Editing a minibinder against a bacterial winged helix-turn-helix regulator

The starting design is a 76-residue, three-helix minibinder that lies against helices of its target, a bacterial winged helix-turn-helix transcriptional regulator.

The target sequence: MNPETLAALGEPNRLRIVELLRSGPRPVGDIHGPLGLRQSQASQHLRVLKNVGLVEMEPRAQQRFYRLRAEPLKQLHEWLERYRRIWEERFEQLDTIVDELKRKEQSDAAGEDKRRRRAKRNDRRADRRA

The starting binder: MSRAVAEAIERVAETRAALTAKNNGITDPGTIYILALEAAHALRKTYRRWRRQGNSDELIAEALRRLLGILQAELQ

Modelled complex:
């Protein structure tokens, strides 16, 4: 895991650029426009992403195209996967809490449903006698 | 998804990320932000599973609030 890579992605506009580049290489004009960024803003974000290795620049004729590198994103996924085990106990606690509340809700609903059915049956009897 | 569930997910995710960061010596705000986004994503997947199991938003929000209390106590 590279902490500088994580920090680079911890900015919302840089995340948006990465998502946009998933569809393939783009020149800066096709990046800043759709995201509502000034060209200078997009260029500065791309420099940060390039410096940490998340994107690379390809010259094509007179233009600079930027594209994603898959390797750092794959390593980010693997790094986060290590934390999955740390979070596993908390997920077990959530399922336990939900199960407890579900049993209580079902028990309360069964009691309420029984009382409602009795009340409705009594109302129907009163209507017929009236 | 109710607003109460959405807000509870965000709070649990933020607290989970802060605990993970504290326990691993992570101080970079960008890294903590990424951890919170991942925790929220995982909780939204879990929310959809709980809904398929027939649980109400009220029940799910209460379960999330209980977990939040546990995590906040640990963060201190």
């Amino acid at each position: 895991m590279n902490p500088e890579t994580l920090a680079a992605l911890g900015e919302p506009n840089r995340l948006r650029i990465v998502e946009l580049l998933r569809s393939g290489p783009r020149p800066v004009g096709d990046i800043h426009g759709p995201l509502g960024l000034r060209q200078s803003q997009a260029s500065q974000h791309l420099r940060v992403l390039k410096n940490v290795g998340l994107v690379e620049m390809e010259p094509r004729a007179q233009q600079r195209f930027y594209r994603l590198r898959a390797e750092p994103l794959k390593q980010l996924h693997e790094w986060l996967e290590r934390y999955r085990r740390i979070w596993e106990e908390r997920f077990e606690q959530l399922d336990t809490i939900v199960d407890e509340l579900k049993r209580k809700e079902q028990s309360d609903a069964a009691g309420e449903d029984k009382r409602r059915r009795r009340a409705k049956r009594n109302d129907r009897r009163a209507d017929r006698r009236a | 998804m109710s607003r109460a569930v959405a807000e509870a997910i965000e709070r649990v995710a933020e607290t989970r990320a802060a605990l993970t960061a504290k326990n691993n010596g992570i101080t970079d705000p960008g890294t903590i932000y990424i951890l919170a986004l991942e925790a929220a994503h995982a909780l939204r997947k879990t929310y959809r599973r709980w809904r398929r199991q027939g649980n109400s938003d009220e029940l799910i929000a209460e379960a999330l609030r209980r977990l939040l209390g546990i995590l906040q106590a640990e963060l201190q």

Binder helix 1 meets target Y83 and W87, helix 2 runs from target L6 and G10 past F91 to D95, and helix 3 covers target L94, I97, V98 and L101. Every structure and every edit's effect here is predicted by computer rather than measured. Each round edits the current lead, the best design so far.

Round 1 tries T46R in helix 2, where threonine has no consistent target contact. There is reason to expect that it makes binding much stronger. The arginine forms salt bridges with target E88 and D95 and rests against F91, probably supplying reach and charge that threonine lacks. This variant becomes the current lead.

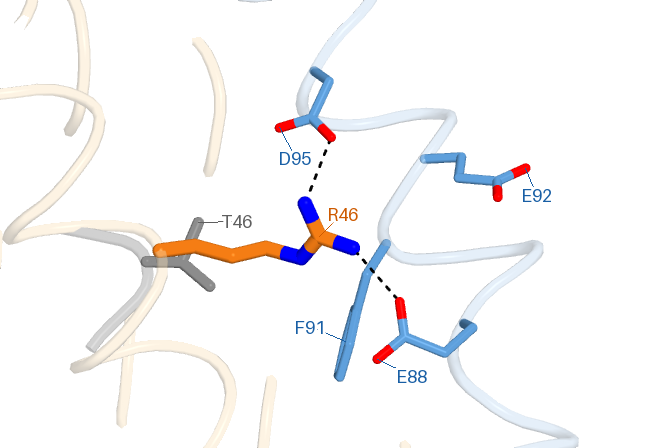
T46R, with the old side chain gray, the new one orange, and target E88, F91, E92 and D95 blue. The close-ups each come from a single predicted structure, whose polar contacts are dashed; some don't hold up in repeat predictions, and the text doesn't count them.

Round 2 tries E38L+R46K in helix 2, changing that arginine and a glutamate lying against target L80 and W87. What the pair does, basically, is reduce predicted binding. Leucine keeps both neighbors, while lysine holds target F91 and D95 but loses E88. This round alone cannot assign the loss to either edit, and both are dropped.

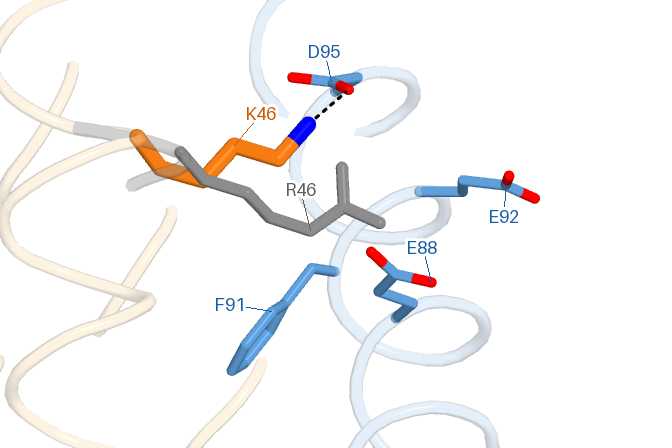
R46K beside target E88, F91, E92 and D95.

Round 3 makes R49F, replacing a helix 2 arginine that pairs with target D95. The short version: much worse predicted binding. Phenylalanine finds no stable partner, and binder T20, I34 and L35 each lose a contact. An aromatic ring appears to be a poor substitute for a positive charge beside this aspartate.

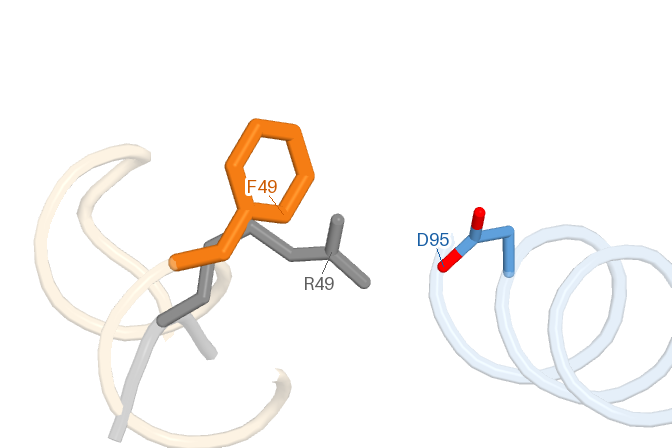
R49F beside target D95.

Round 4 tests L64I+R66M in helix 3, where the leucine touches target L94 and the arginine target I97. The model estimates that the pair diminishes binding. Both contacts survive and methionine adds target L101, though the distant hydrogen bond from binder T20 to target W87 disappears. The local contacts do not explain the decline.

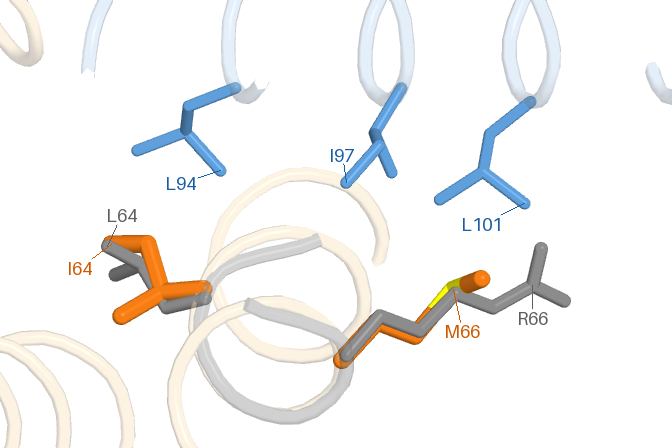
L64I+R66M with target L94, I97 and L101.

Round 5 brings R16M to helix 1, where arginine leans on target W87 close to the positively charged target R90. The computed verdict is beneficial. Methionine keeps target W87 and adds F91, so the gain plausibly comes from removing charge repulsion while fitting a flexible nonpolar chain against aromatic rings. The current lead now carries T46R+R16M.

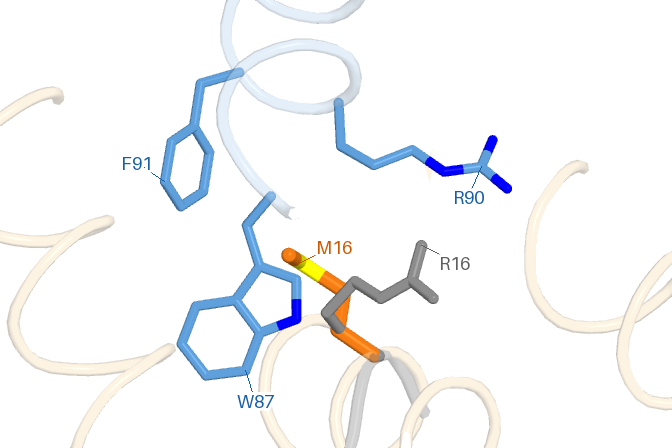
R16M with target W87, R90 and F91.

Round 6 tries N55G at a loop residue that only grazes target V98 and K102. The edit leaves predicted binding essentially unchanged. Glycine still brushes target K102, suggesting that the asparagine side chain contributes little. The current lead stays.

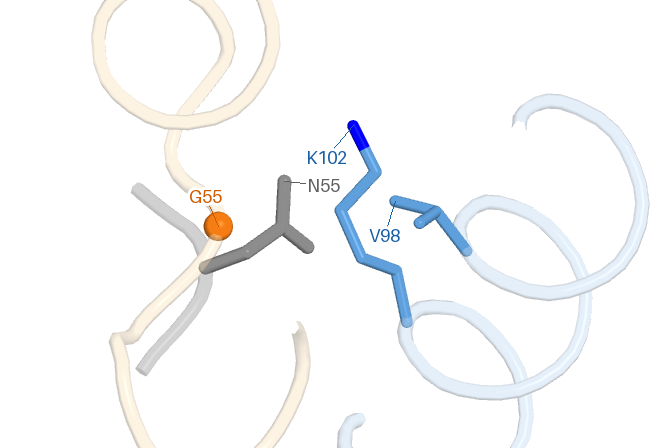
N55G near target V98 and K102.

Round 7 combines N24D+A42L. The helix 1 asparagine skims target Y83, and the helix 2 alanine touches target F91. There is reason to expect stronger binding from the pair. Aspartate forms a salt bridge with target R82 and a hydrogen bond to Y83, while leucine spreads across target R84, W87 and F91. Charge pairing, fuller packing or both could be responsible, and both edits join the current lead.

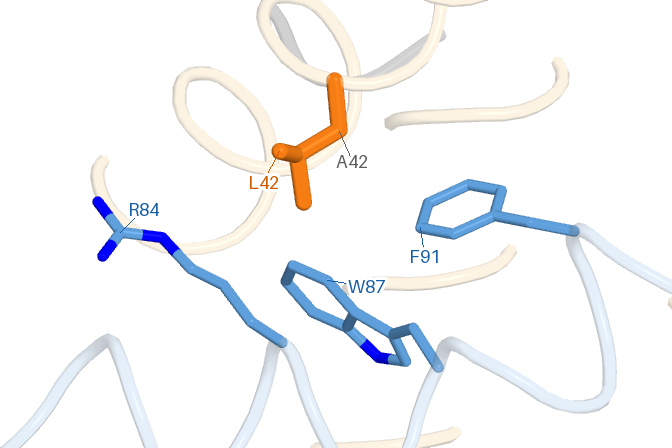
A42L with target R84, W87 and F91.

Round 8 makes L19M in helix 1, where leucine has only glancing contact with target R90. Basically, the edit leaves modelled binding as it was. Methionine stays just as peripheral, which probably explains the indifference.

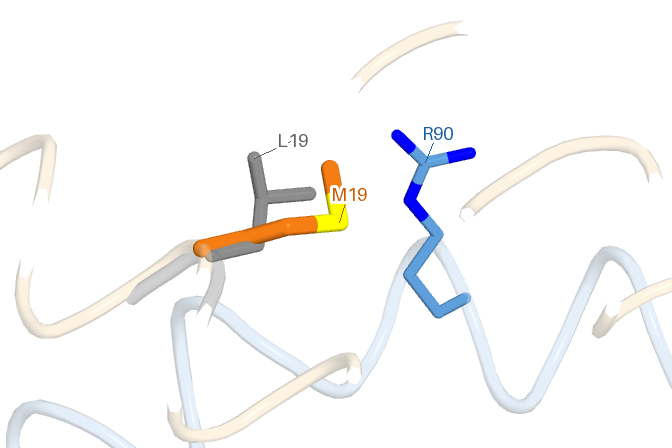
L19M near target R90.

Round 9 tests M16F+R49K. The methionine now sits against target W87, R90 and F91, and the arginine pairs with target D95. In short, no real change is predicted. Phenylalanine keeps target R90 and F91 but loses W87, and lysine preserves the salt bridge. Set beside R49F, this suggests that positive charge is what matters at binder position 49.

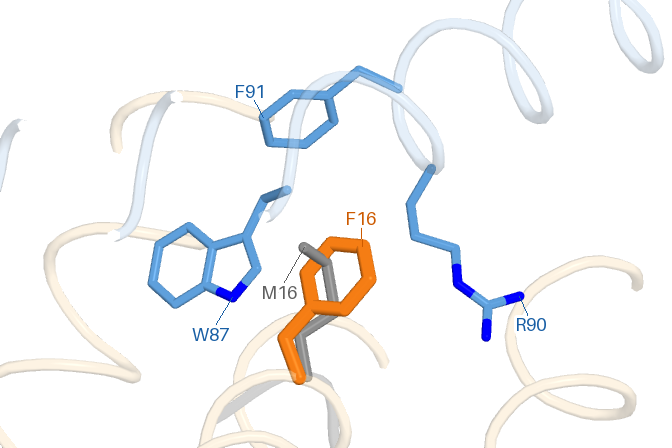
M16F with target W87, R90 and F91.

Round 10 tries L71Q in helix 3, where leucine rests on target R90. The model estimates about the same binding. Glutamine hardly reaches that arginine, so the original packing seems to count for little.

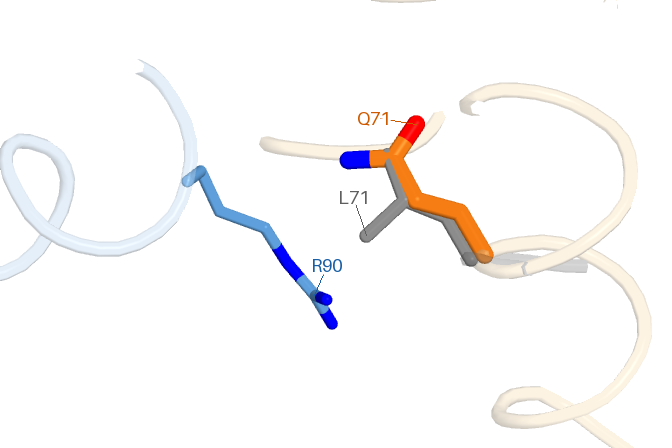
L71Q near target R90.

Round 11 makes L67F at a helix 3 leucine touching target Q93 and L94. The predicted effect is inconsequential. The ring adds target R90 and I97, a reminder that a wider footprint need not make a better design.

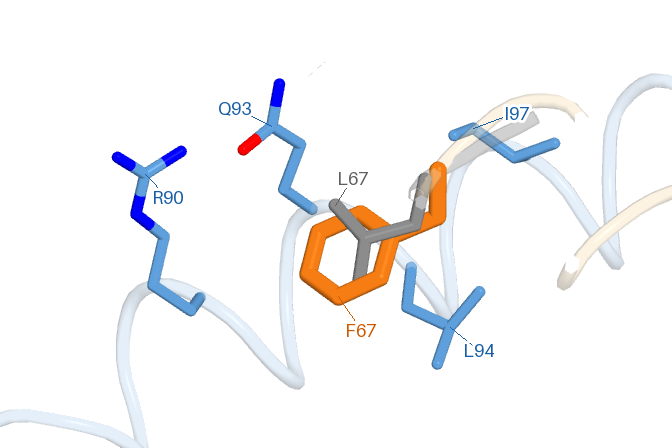
L67F with target R90, Q93, L94 and I97.

Round 12 revisits the loop with N55I, at the fringe of target V98 and K102. The edit leaves computed binding about the same. Isoleucine settles against both, but hydrogen bonds from binder W50 to target D95 and from the binder G54 backbone to target K102 disappear. The gains and losses may cancel.

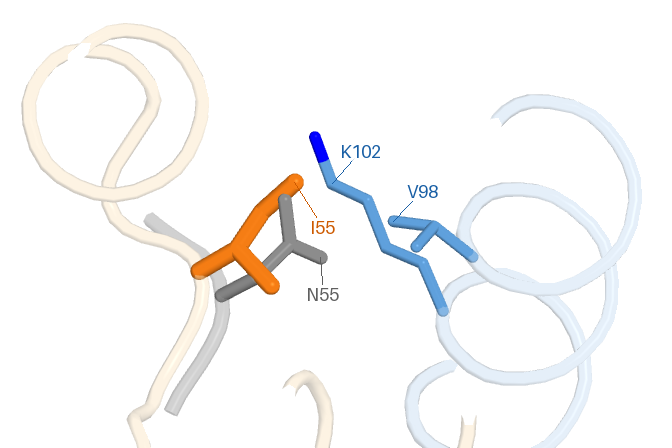
N55I near target V98 and K102.

Round 13 combines Y33R+W50Y in helix 2. The tyrosine covers target G10, P12 and L15, while the tryptophan lies on target L94 and V98 and hydrogen-bonds to D95. There is reason to expect weaker binding. Binder R33 gains a hydrogen bond to the target G10 backbone but loses L15, and binder Y50 keeps tryptophan's partners while engaging target D95 further. The added hydrogen bonds may not repay reduced aromatic surface, though neither edit is tested alone.

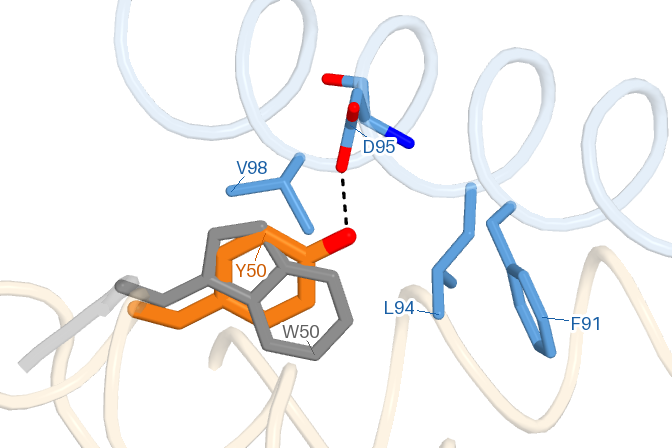
W50Y with target F91, L94, D95 and V98.

Round 14 tries L71E, again replacing the leucine against target R90. What this does, basically, is leave predicted binding where it was. Despite its complementary charge, glutamate makes only marginal contact and forms no salt bridge.

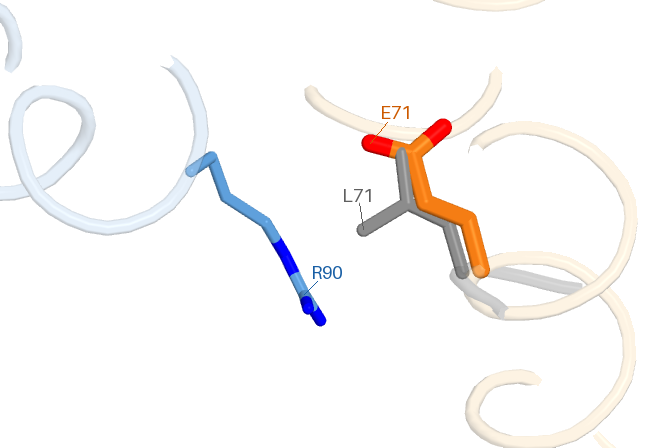
L71E near target R90.

Round 15 makes A63V in helix 3, where alanine meets target I97 and V98. The short version: no change expected. Valine trades target I97 for L94, while binder L64 loses its hold on that same leucine, so the extra bulk seems merely to redistribute packing.

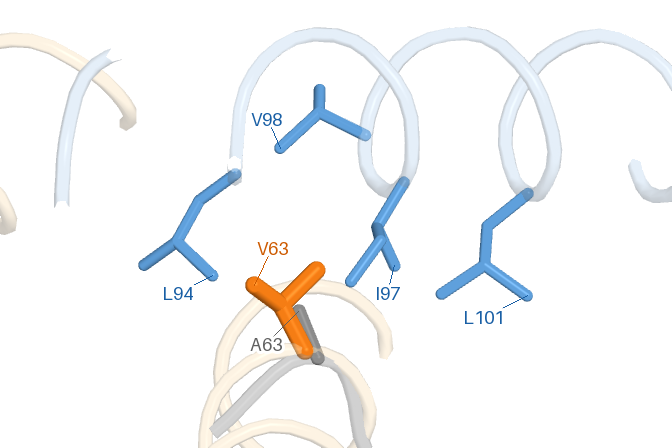
A63V with target L94, I97, V98 and L101.

Round 16 tests L67Y at the leucine beside target Q93 and L94. The model's verdict is neutral. Tyrosine adds target F91 and I97 and a hydrogen bond to the backbone of target R90. As with phenylalanine, the result suggests that leucine already does enough here.

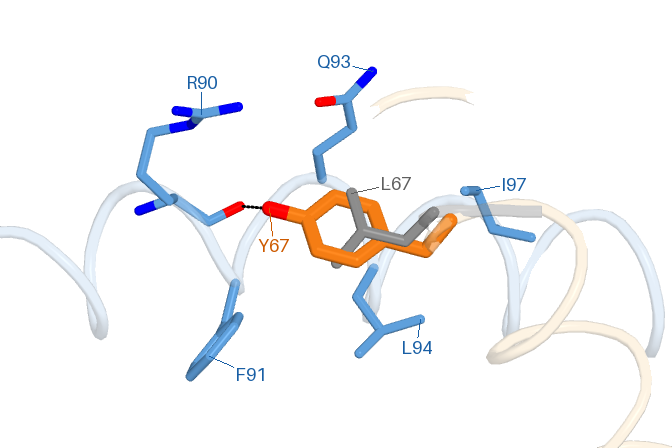
L67Y with target R90, F91, Q93, L94 and I97.

Round 17 combines L35Y+E62V. The helix 2 leucine nestles among target W79, Y83 and W87, and the helix 3 glutamate touches target L101. The pair greatly weakens predicted binding. All those contacts persist, and tyrosine adds a hydrogen bond to target Y83, so the contacts do not explain the drop. Crowding among the aromatic rings is possible, as is a cost from valine's low helix propensity.

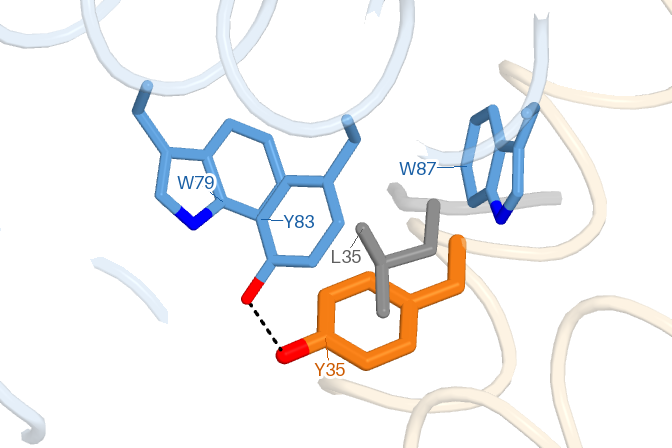
L35Y with target W79, Y83 and W87.

Round 18 tries R46K alone, at the arginine spanning target E88, F91 and D95. The model estimates that binding hardly changes. Lysine again loses only target E88, so that salt bridge appears dispensable. This points toward E38L as the problem in round 2, although the current lead has changed since then.

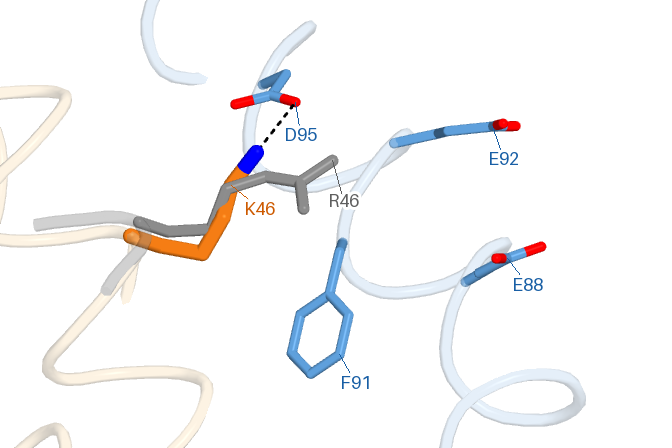
R46K with target E88, F91, E92 and D95.

Round 19 makes D24R, reversing the charge of the aspartate that engages target R82 and Y83. The computed verdict is detrimental. Arginine loses both polar interactions and lies against target I86 instead. A negative charge seems to suit the neighborhood of target R82 better, and the aspartate stays.

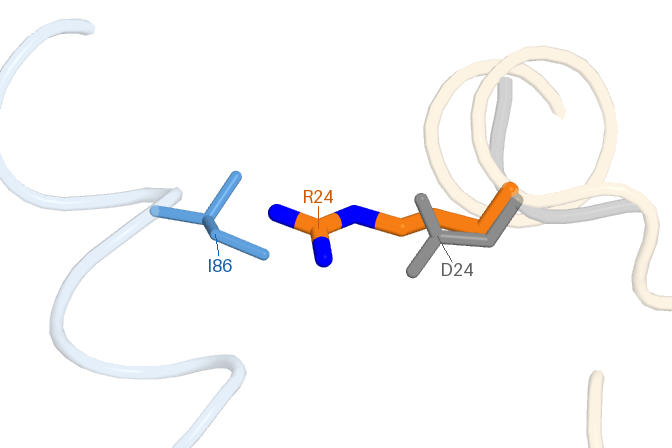
D24R near target I86, with the old binder laid onto the new pose.

The best design overall is the lead from round 7, carrying R16M+N24D+A42L+T46R. It is predicted to bind far better than the start, and its interface is modelled with confidence.

Its sequence: MSRAVAEAIERVAETMAALTAKNDGITDPGTIYILALEAAHLLRKRYRRWRRQGNSDELIAEALRRLLGILQAELQ

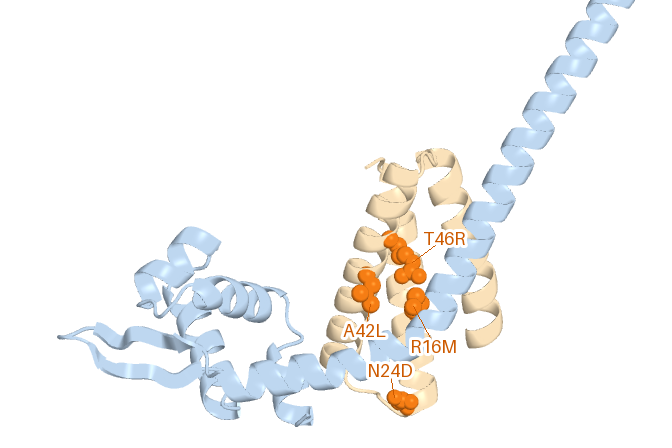
The final complex, with the target pale blue, the binder pale orange and side chains that differ from the start as orange spheres.

Against this target, the predictions favor nonpolar packing supported by matched charges. Binder positions 46 and 49 do best with long, positive side chains near target D95, with lysine apparently able to stand in for arginine, and position 24 suits an aspartate near target R82. Around target W87 and F91, they favor a nonpolar residue at binder position 16 and possibly leucine at 42, which is tested only alongside N24D.

They also favor keeping binder Y33, L35, E38, W50, E62, L64 and R66, though that evidence comes from paired edits. Binder positions 19, 55, 63, 67 and 71 tolerate the substitutions tried without benefiting. The changes to avoid are positive charge at binder positions 16 or 24, which face target arginines, and loss of positive charge at 49.